Nanobody mutations against a Sphingomonas OmpR/PhoB-type domain-containing protein

The nanobody covered a largely helical surface of its target, an OmpR/PhoB-type domain-containing protein from Sphingomonas. Along those helices, hydrophobic side chains lay among arginines and acidic residues, with strands and loops completing the site. All structures and binding outcomes were computed from models, and none was measured.

Target sequence: MASSAFFGERPGARWRPVIDCRTAIARRGALTLMDDPIEILRHGVPMGLSPTETALIALLVRRGRATQGEIAALFADVGSSAAHLSVNIFRIRRKFAAAGAPDPVEVLRGWGLRLRVEPDARGSTSLWIGGSGDIAAGMTR

Starting nanobody: QVQLVESGGGLVQAEGSLRLSCLVSGDVFSLDLMGWYRQAPGKQREFVARINSDDETEYADSVRGRFTISKDNSKKTLYLQMGSLQPEDTAVYYCRLLVARSYWGQGTQVTVSS

Computed backbone of the complex, before any changes:
């Protein structure tokens, strides 16, 4: 590793994200999926999800819904197992409830999960995927 | 385990072209959201382009019209065609893949001389 460009390594310089590395990757209703680090915001406020919970919600924000197979593959990617799905859903629901948010997960028995979309401040439930203009998504909405 | 290997960087004259490639290895259930970022000396890493599984693309304003992102799912390869290159495009270019987490390549140097 040629390590010449690591955060905080240069004398007298503290690296800042060029466009605030926290660009929005996707939005659906009240939820925003941020990049680097991967994080879920609700109305601009971090939801405090664990890595596995974040991965699951991020998938649902991007796709709207996910099959059992897609969820299993996602859990395997994070070093977990589909056997832990119920616990992760429970924890997600508790964190959303603590924030005063509606339950974001709908179980489609025999098929998978669907995102239950809470409208944003303007009443929209629309999906938006990836654009350069959404750097400040965490400041408003 | 997912690994990303960039190639295609190098030295090129202003107004020249380069094509970057990013080979994705390991078990991935989908090539979902992929992108290119760059980091110039003394600057922070910045977004260049991204493409999703539906082939929808987005570009930074500074490269729109000059760069084209594409992918080949059968070869598990992401591409960035860079045209009309200028000295300010000089940077290390990184590919990125989002699955459950972000995976980053090691980077490939692009140097554009006047």
């Amino acid at each position: 590793m040629a390590s010449s460009a690591f955060f905080g390594e240069r004398p007298g310089a503290r690296w800042r994200p060029v466009i605030d590395c926290r660009t929005a990757i996707a939005r659906r209703g009240a939820l925003t999926l941020m990049d680097d680090p991967i994080e879920i915001l609700r109305h601009g406020v971090p939801m405090g999800l664990s890595p596995t919970e974040t991965a699951l919600i991020a998938l649902l924000v991007r796709r709207g819904r996910a099959t059992q197979g897609e969820i299993a593959a996602l859990f395997a990617d994070v070093g977990s197992s589909a056997a832990h799905l119920s616990v992760n859903i429970f924890r997600i629901r508790r964190k959303f409830a603590a924030a005063g948010a509606p339950d974001p997960v709908e179980v489609l028995r025999g098929w998978g999960l669907r995102l239950r979309v809470e409208p944003d401040a303007r009443g929209s439930t629309s999906l938006w995927i990836g654009g350069s203009g959404d750097i400040a998504a965490g400041m408003t909405r | 385990q997912v690994q990303l290997v960039e190639s295609g960087g190098g030295l090129v004259q202003a107004e020249g072209s380069l094509r970057l490639s990013c080979l994705v290895s390991g078990d991935v259930f989908s090539l979902d959201l992929m992108g290119w970022y760059r980091q110039a000396p003394g600057k922070q890493r910045e977004f260049v382009a991204r493409i999703n599984s539906d082939d929808e693309t987005e570009y930074a304003d500074s490269v729109r019209g000059r760069f084209t992102i594409s992918k080949d799912n059968s070869k598990k390869t992401l591409y960035l065609q860079m045209g009309s290159l200028q000295p300010e495009d000089t940077a290390v270019y990184y590919c990125r893949l989002l699955v459950a987490r972000s995976y980053w390549g090691q980077g490939t140097q692009v140097t554009v001389s006047s």

Residues are numbered sequentially along each chain, not by an antibody scheme. Each round mutated the working design, the best nanobody so far, and was compared with it.

1. The F29L, R96T variant was predicted to bind worse and was dropped. In the starting design, CDR1 Phe29 rested on target Ala73, and CDR3 Arg96 formed a salt bridge with target Asp35. Threonine cannot supply that charge, but the variant had no reliable pose, and neither mutation could be blamed alone.

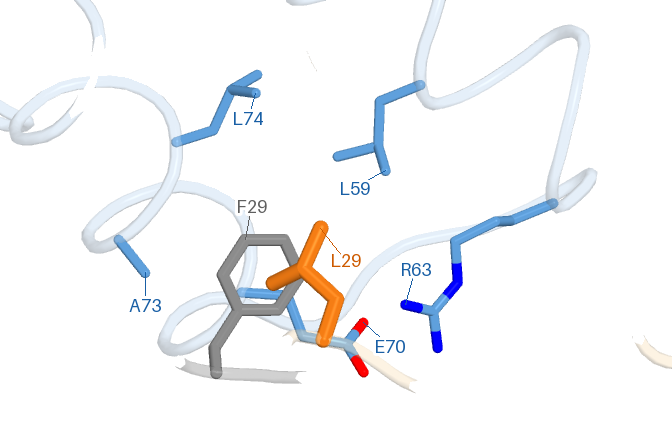
F29L is shown with the old side chain in gray, the new one in orange, and target residues including Glu70, Ala73 and Leu74 in blue. Throughout, dashed lines are the polar contacts of just the one model drawn; the text follows the consensus of the predictions, so the two can differ.

2. Introducing L98D and Y103D left the working design as the better predicted binder. In CDR3, Leu98 had packed against target Ile25, Ile38 and Arg62, while Tyr103 hydrogen-bonded to target Asp77. The variant could not be placed confidently; plausibly, one new carboxylate disfavored the hydrophobic patch and the other repelled that aspartate.

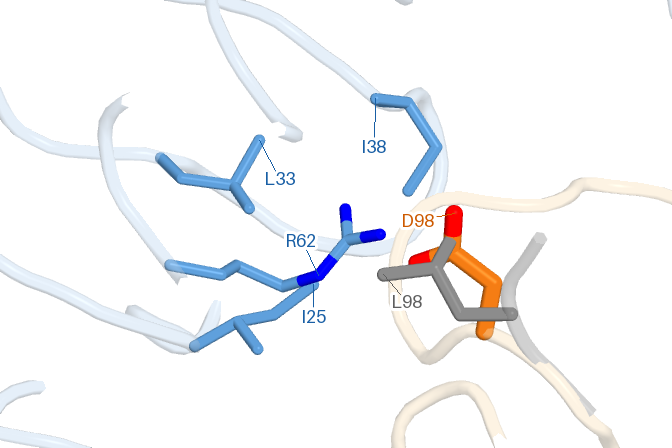
L98D is shown near target Ile25, Ile38 and Arg62, with the variant laid onto the earlier pose.

3. For R101N, predicted affinity fell, and the mutation was discarded. CDR3 Arg101 had hydrogen-bonded to the backbone of target Asp77. Asparagine may have been too short to reach, though no dependable pose was available to check this.

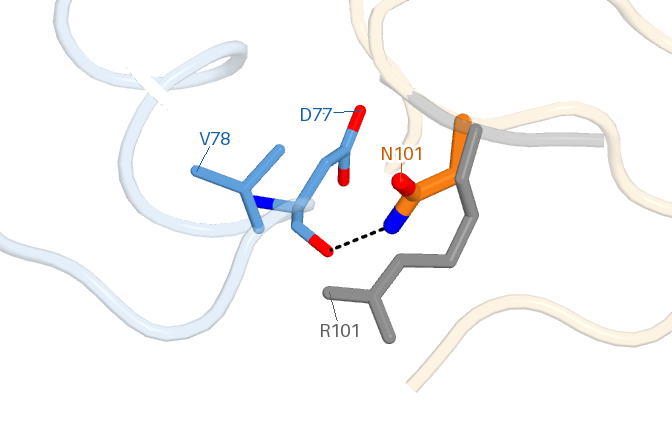
R101N is shown beside target Asp77 and Val78.

4. The F29L, Y59W variant bound worse in the prediction and was set aside. Binder Phe29 had leaned on target Ala73, whereas CDR2 Tyr59 only grazed target Ser132. With the variant's placement uncertain, the cause stayed unresolved.

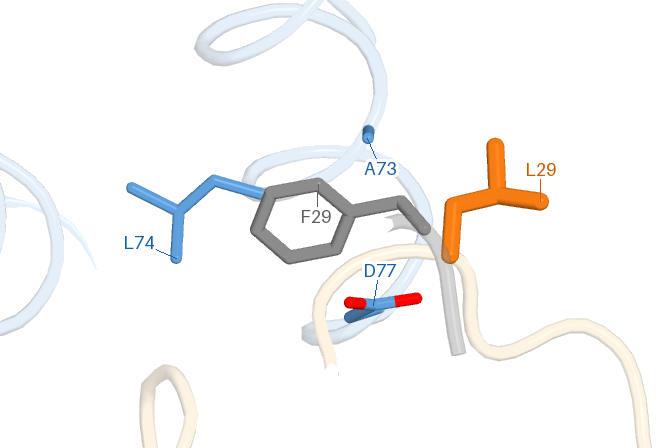
F29L is shown with target Ala73, Leu74 and Asp77.

5. With S30G and E58I, the working design was roughly matched in predicted binding, and it stayed in place. CDR1 position 30 brushed target Arg63 as either residue. In CDR2, Glu58 had lain against target Gly130 and Gly131, while Ile58 met target Ile129 instead. Binder Leu98 also lost contact with target Arg62, so gains and losses may have cancelled.

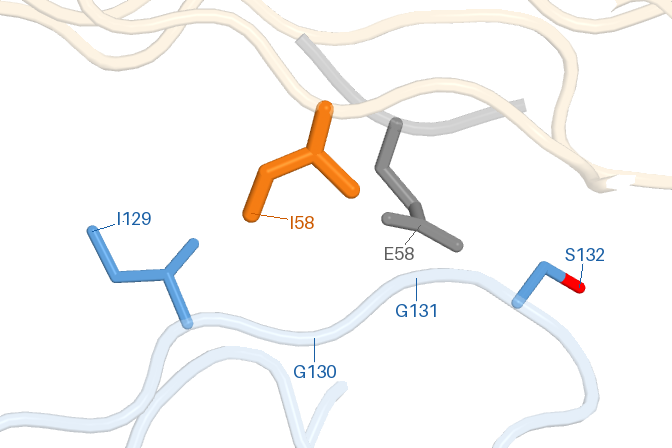
E58I is shown along target Ile129 through Ser132.

6. For L98F with R101F, computed affinity declined, and neither was kept. No trustworthy pose emerged. Phenylalanine might have crowded target Ile25 and Ile38, where binder Leu98 had fitted, and its ring could not reproduce the hydrogen bond from binder Arg101 to the target backbone.

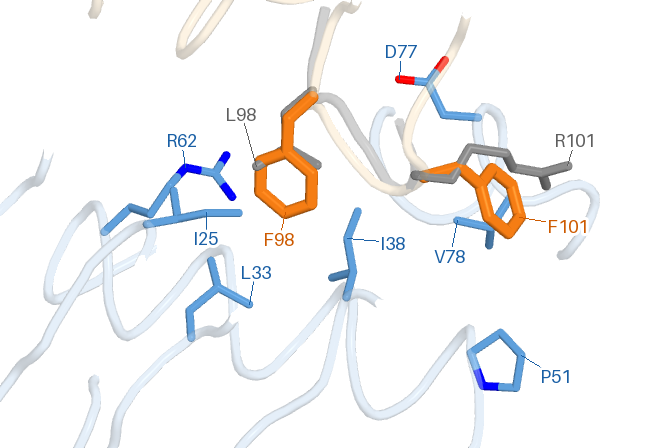
L98F and R101F are shown with target Ile25, Ile38, Arg62 and Asp77.

7. The R50H, A100R variant was a weaker predicted binder and was dropped. CDR2 Arg50 had contacted target Gly130, while CDR3 Ala100 nestled against target Leu74, Asp77 and Val78. Arginine may have been too large for the alanine's place, but the paired mutations and an uncertain pose left this unproven.

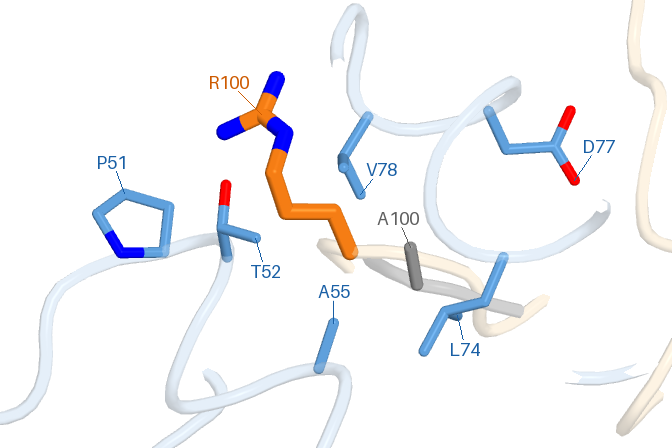
A100R is shown among target Ala55, Leu74, Asp77 and Val78.

8. After R50L and R101K, the working design remained the stronger modelled binder. Its Arg50 and Arg101 touched target Gly130 and the Asp77 backbone, respectively. Lysine preserved charge but not arginine's hydrogen-bonding geometry, and leucine preserved neither. The variant lacked a reliable pose to show which mattered.

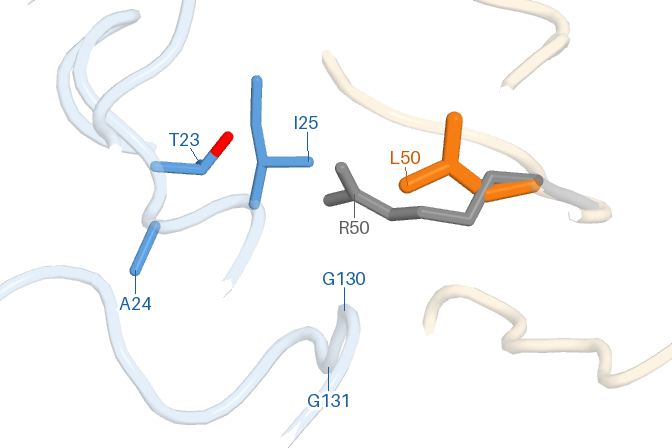
R50L is shown near target Ile25, Gly130 and Gly131, with the variant laid onto the earlier pose.

9. For N52G with V99F, predicted affinity rose sharply, and the variant became the working design. CDR3 Val99 had packed only against target Asp77; Phe99 also reached target Ala73 and Leu74, and its backbone hydrogen-bonded to target Arg62. CDR2 position 52 skimmed target Ile129 before and after. The pose shifted, separating binder Leu98 from target Arg62 and bringing binder Glu58 near the like-charged target Asp134. Broader packing by the ring probably helped, although N52G could have contributed.

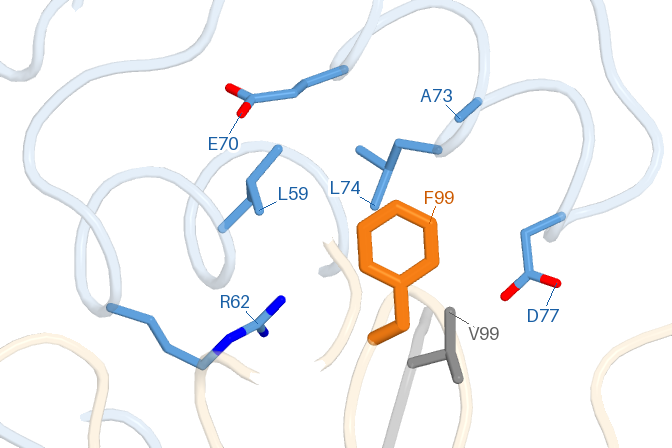
V99F is shown with target Arg62, Ala73, Leu74 and Asp77.

10. The F99V, R101S variant was predicted to bind far worse and was rejected. It removed the binder's ring from target Ala73 and Leu74 and gave no convincing pose. Binder Arg101 had by then only grazed target Asp77, making the lost ring the likelier cause, though not an isolated one.

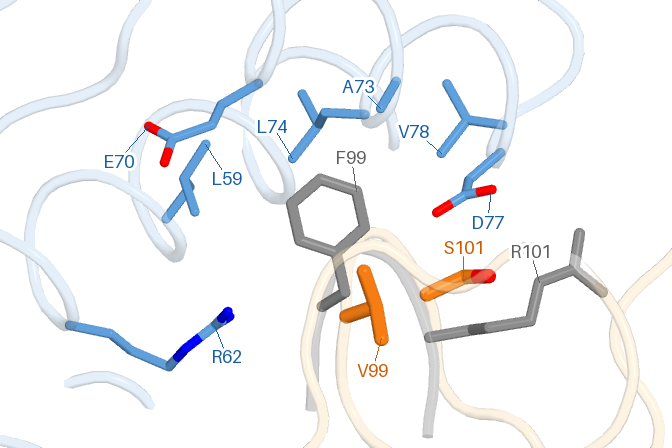
F99V and R101S are shown with target Ala73, Leu74, Asp77 and Val78.

11. With D54Y and A100G, the working design was outperformed in the prediction, and both were carried forward. CDR2 Asp54 had made no steady contact, while Tyr54 lightly touched target Arg63. Binder Gly100 gave up alanine's packing but kept the backbone hydrogen bond to target Asp77, to which the binder's Arg101 backbone now also bonded. Binder Phe29 gained contact with target Gly69, and binder Asp32 stopped packing against target Arg63. Glycine may have let CDR3 settle, but its effect was not separated from the tyrosine's.

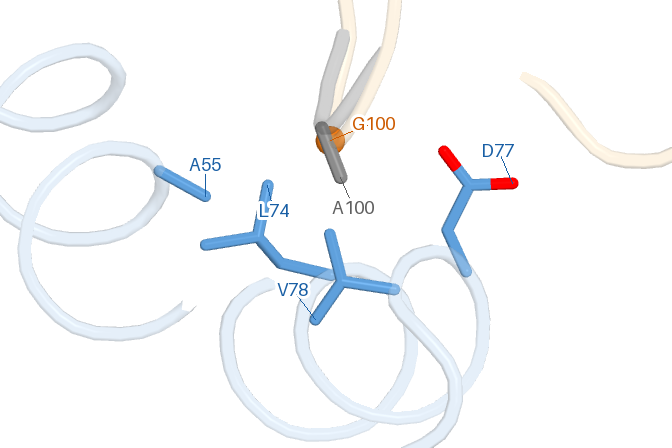
A100G is shown beside target Leu74, Asp77 and Val78.

12. For D32A, expected affinity rose, and the mutation joined the working design. CDR1 Asp32 had formed a salt bridge with target Arg63, whereas Ala32 merely brushed target Arg62. Binder Leu31 gained a backbone hydrogen bond to target Arg62 and packing on target Glu70, and binder Ser53 bonded to target Arg63. Binder Phe29 left target Gly69, Glu70 and Ala73. Removing the aspartate apparently freed the arginines for partners worth more than the salt bridge.

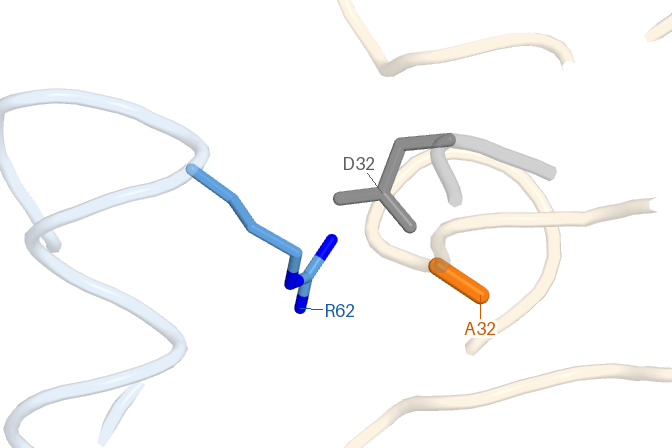
D32A is shown beside target Arg62, with the old binder laid onto the new pose.

13. The Y54W, F99V variant was modelled to bind worse and was dropped. Binder Tyr54 had packed against target Arg63 and hydrogen-bonded to its backbone, but Trp54 lay against target Arg141 instead. Binder Val99 retained contact with target Asp77 while losing the ring's reach to target Leu59, Ala73 and Leu74, and binder Leu98 came off target Ile25. New backbone bonds to target Arg62 and Arg63 seemingly did not compensate.

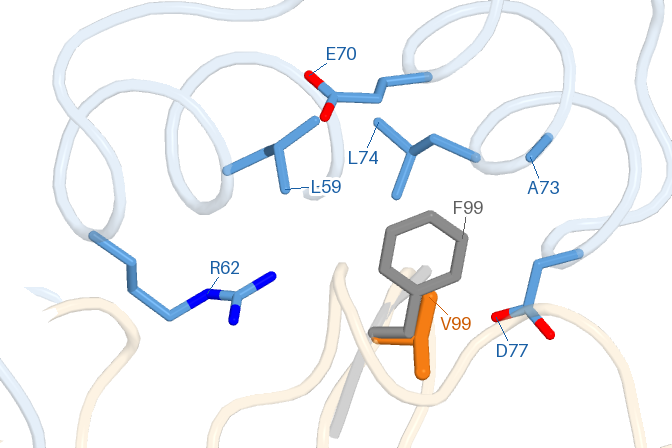
F99V is shown with target Leu59, Ala73, Leu74 and Asp77.

14. Making A32D and F99T left the working design far ahead in predicted binding. Binder Asp32 formed salt bridges with target Arg62 and Arg63, and binder Thr99 traded hydrophobic packing for hydrogen bonds to target Asp77 and Arg62. The pose shifted, restoring some starting contacts but undoing the gains of binder Leu31 and Ser53. The added polar contacts appeared a poor exchange.

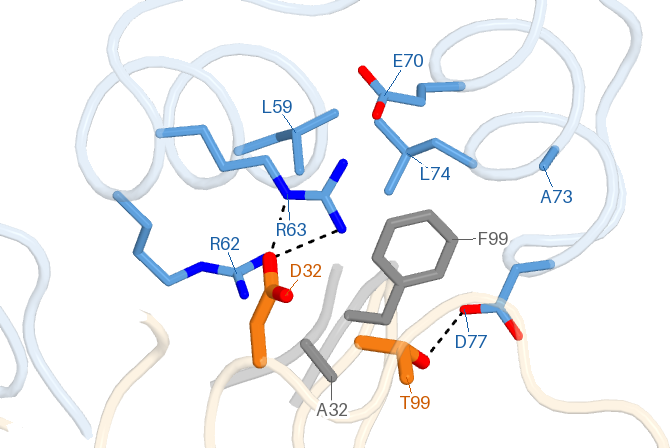
F99T and A32D are shown with target Arg62, Arg63, Leu74 and Asp77.

15. For T57Y with F99Y, predicted affinity stayed about level, so the working design was unchanged. CDR2 position 57 lost a glancing contact with target Ile129. Binder Tyr99 still covered target Leu59, Ala73 and Leu74, exchanging packing on target Asp77 for a hydrogen bond to the target's Glu70 backbone. Either aromatic ring seemed to suit this patch.

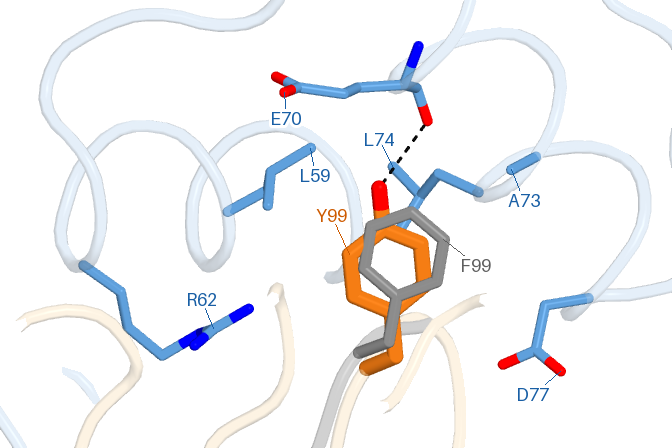
F99Y is shown with target Leu59, Glu70, Ala73 and Leu74.

16. The Y103N variant was predicted to bind worse and was not kept. Binder Tyr103 had both packed against and hydrogen-bonded to target Asp77, which Asn103 scarcely reached. Binder Glu58 also lost contact with target Ile129. Polarity without tyrosine's length was apparently insufficient.

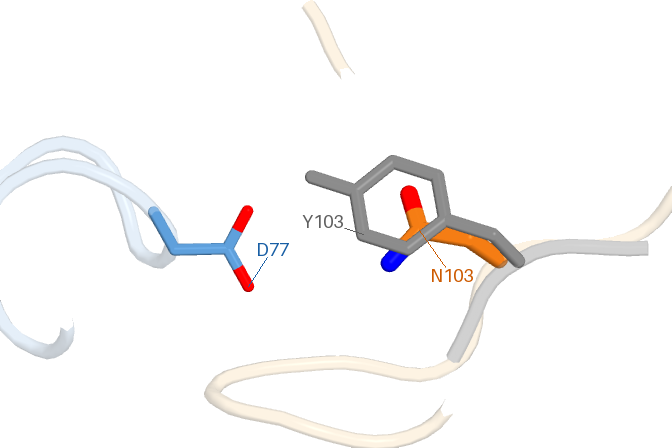
Y103N is shown beside target Asp77.

The best design came from round 12. It carried D32A, N52G, D54Y, V99F and A100G, had a confidently modelled interface, and was predicted to bind far better than the start.

Final nanobody: QVQLVESGGGLVQAEGSLRLSCLVSGDVFSLALMGWYRQAPGKQREFVARIGSYDETEYADSVRGRFTISKDNSKKTLYLQMGSLQPEDTAVYYCRLLFGRSYWGQGTQVTVSS

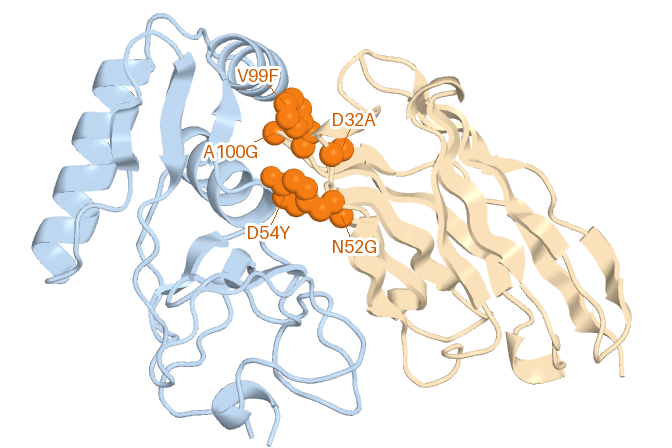
The whole final complex is shown with the target in pale blue, the binder in pale orange, and side chains differing from the start as orange spheres.

The predictions favored a CDR3 with an aromatic ring at position 99 over target Leu59, Ala73 and Leu74, and leucine at 98 against target Ile25 and Ile38. A small residue at binder position 100, together with Arg101 and Tyr103, supplied hydrogen bonds to target Asp77, while binder Arg96 paired with target Asp35. Alanine was preferred to aspartate at binder position 32, leaving the binder's Leu31, Ser53 and Tyr54 to engage target Arg62 and Arg63. Binder Arg50 and Glu58 covered the target loop at Ile129 and Gly130. The clearest mutations to avoid were asparagine at 101 or 103. Paired mutations also argued, less directly, against a small side chain at 99, charge or extra bulk at 98, and arginine at 100.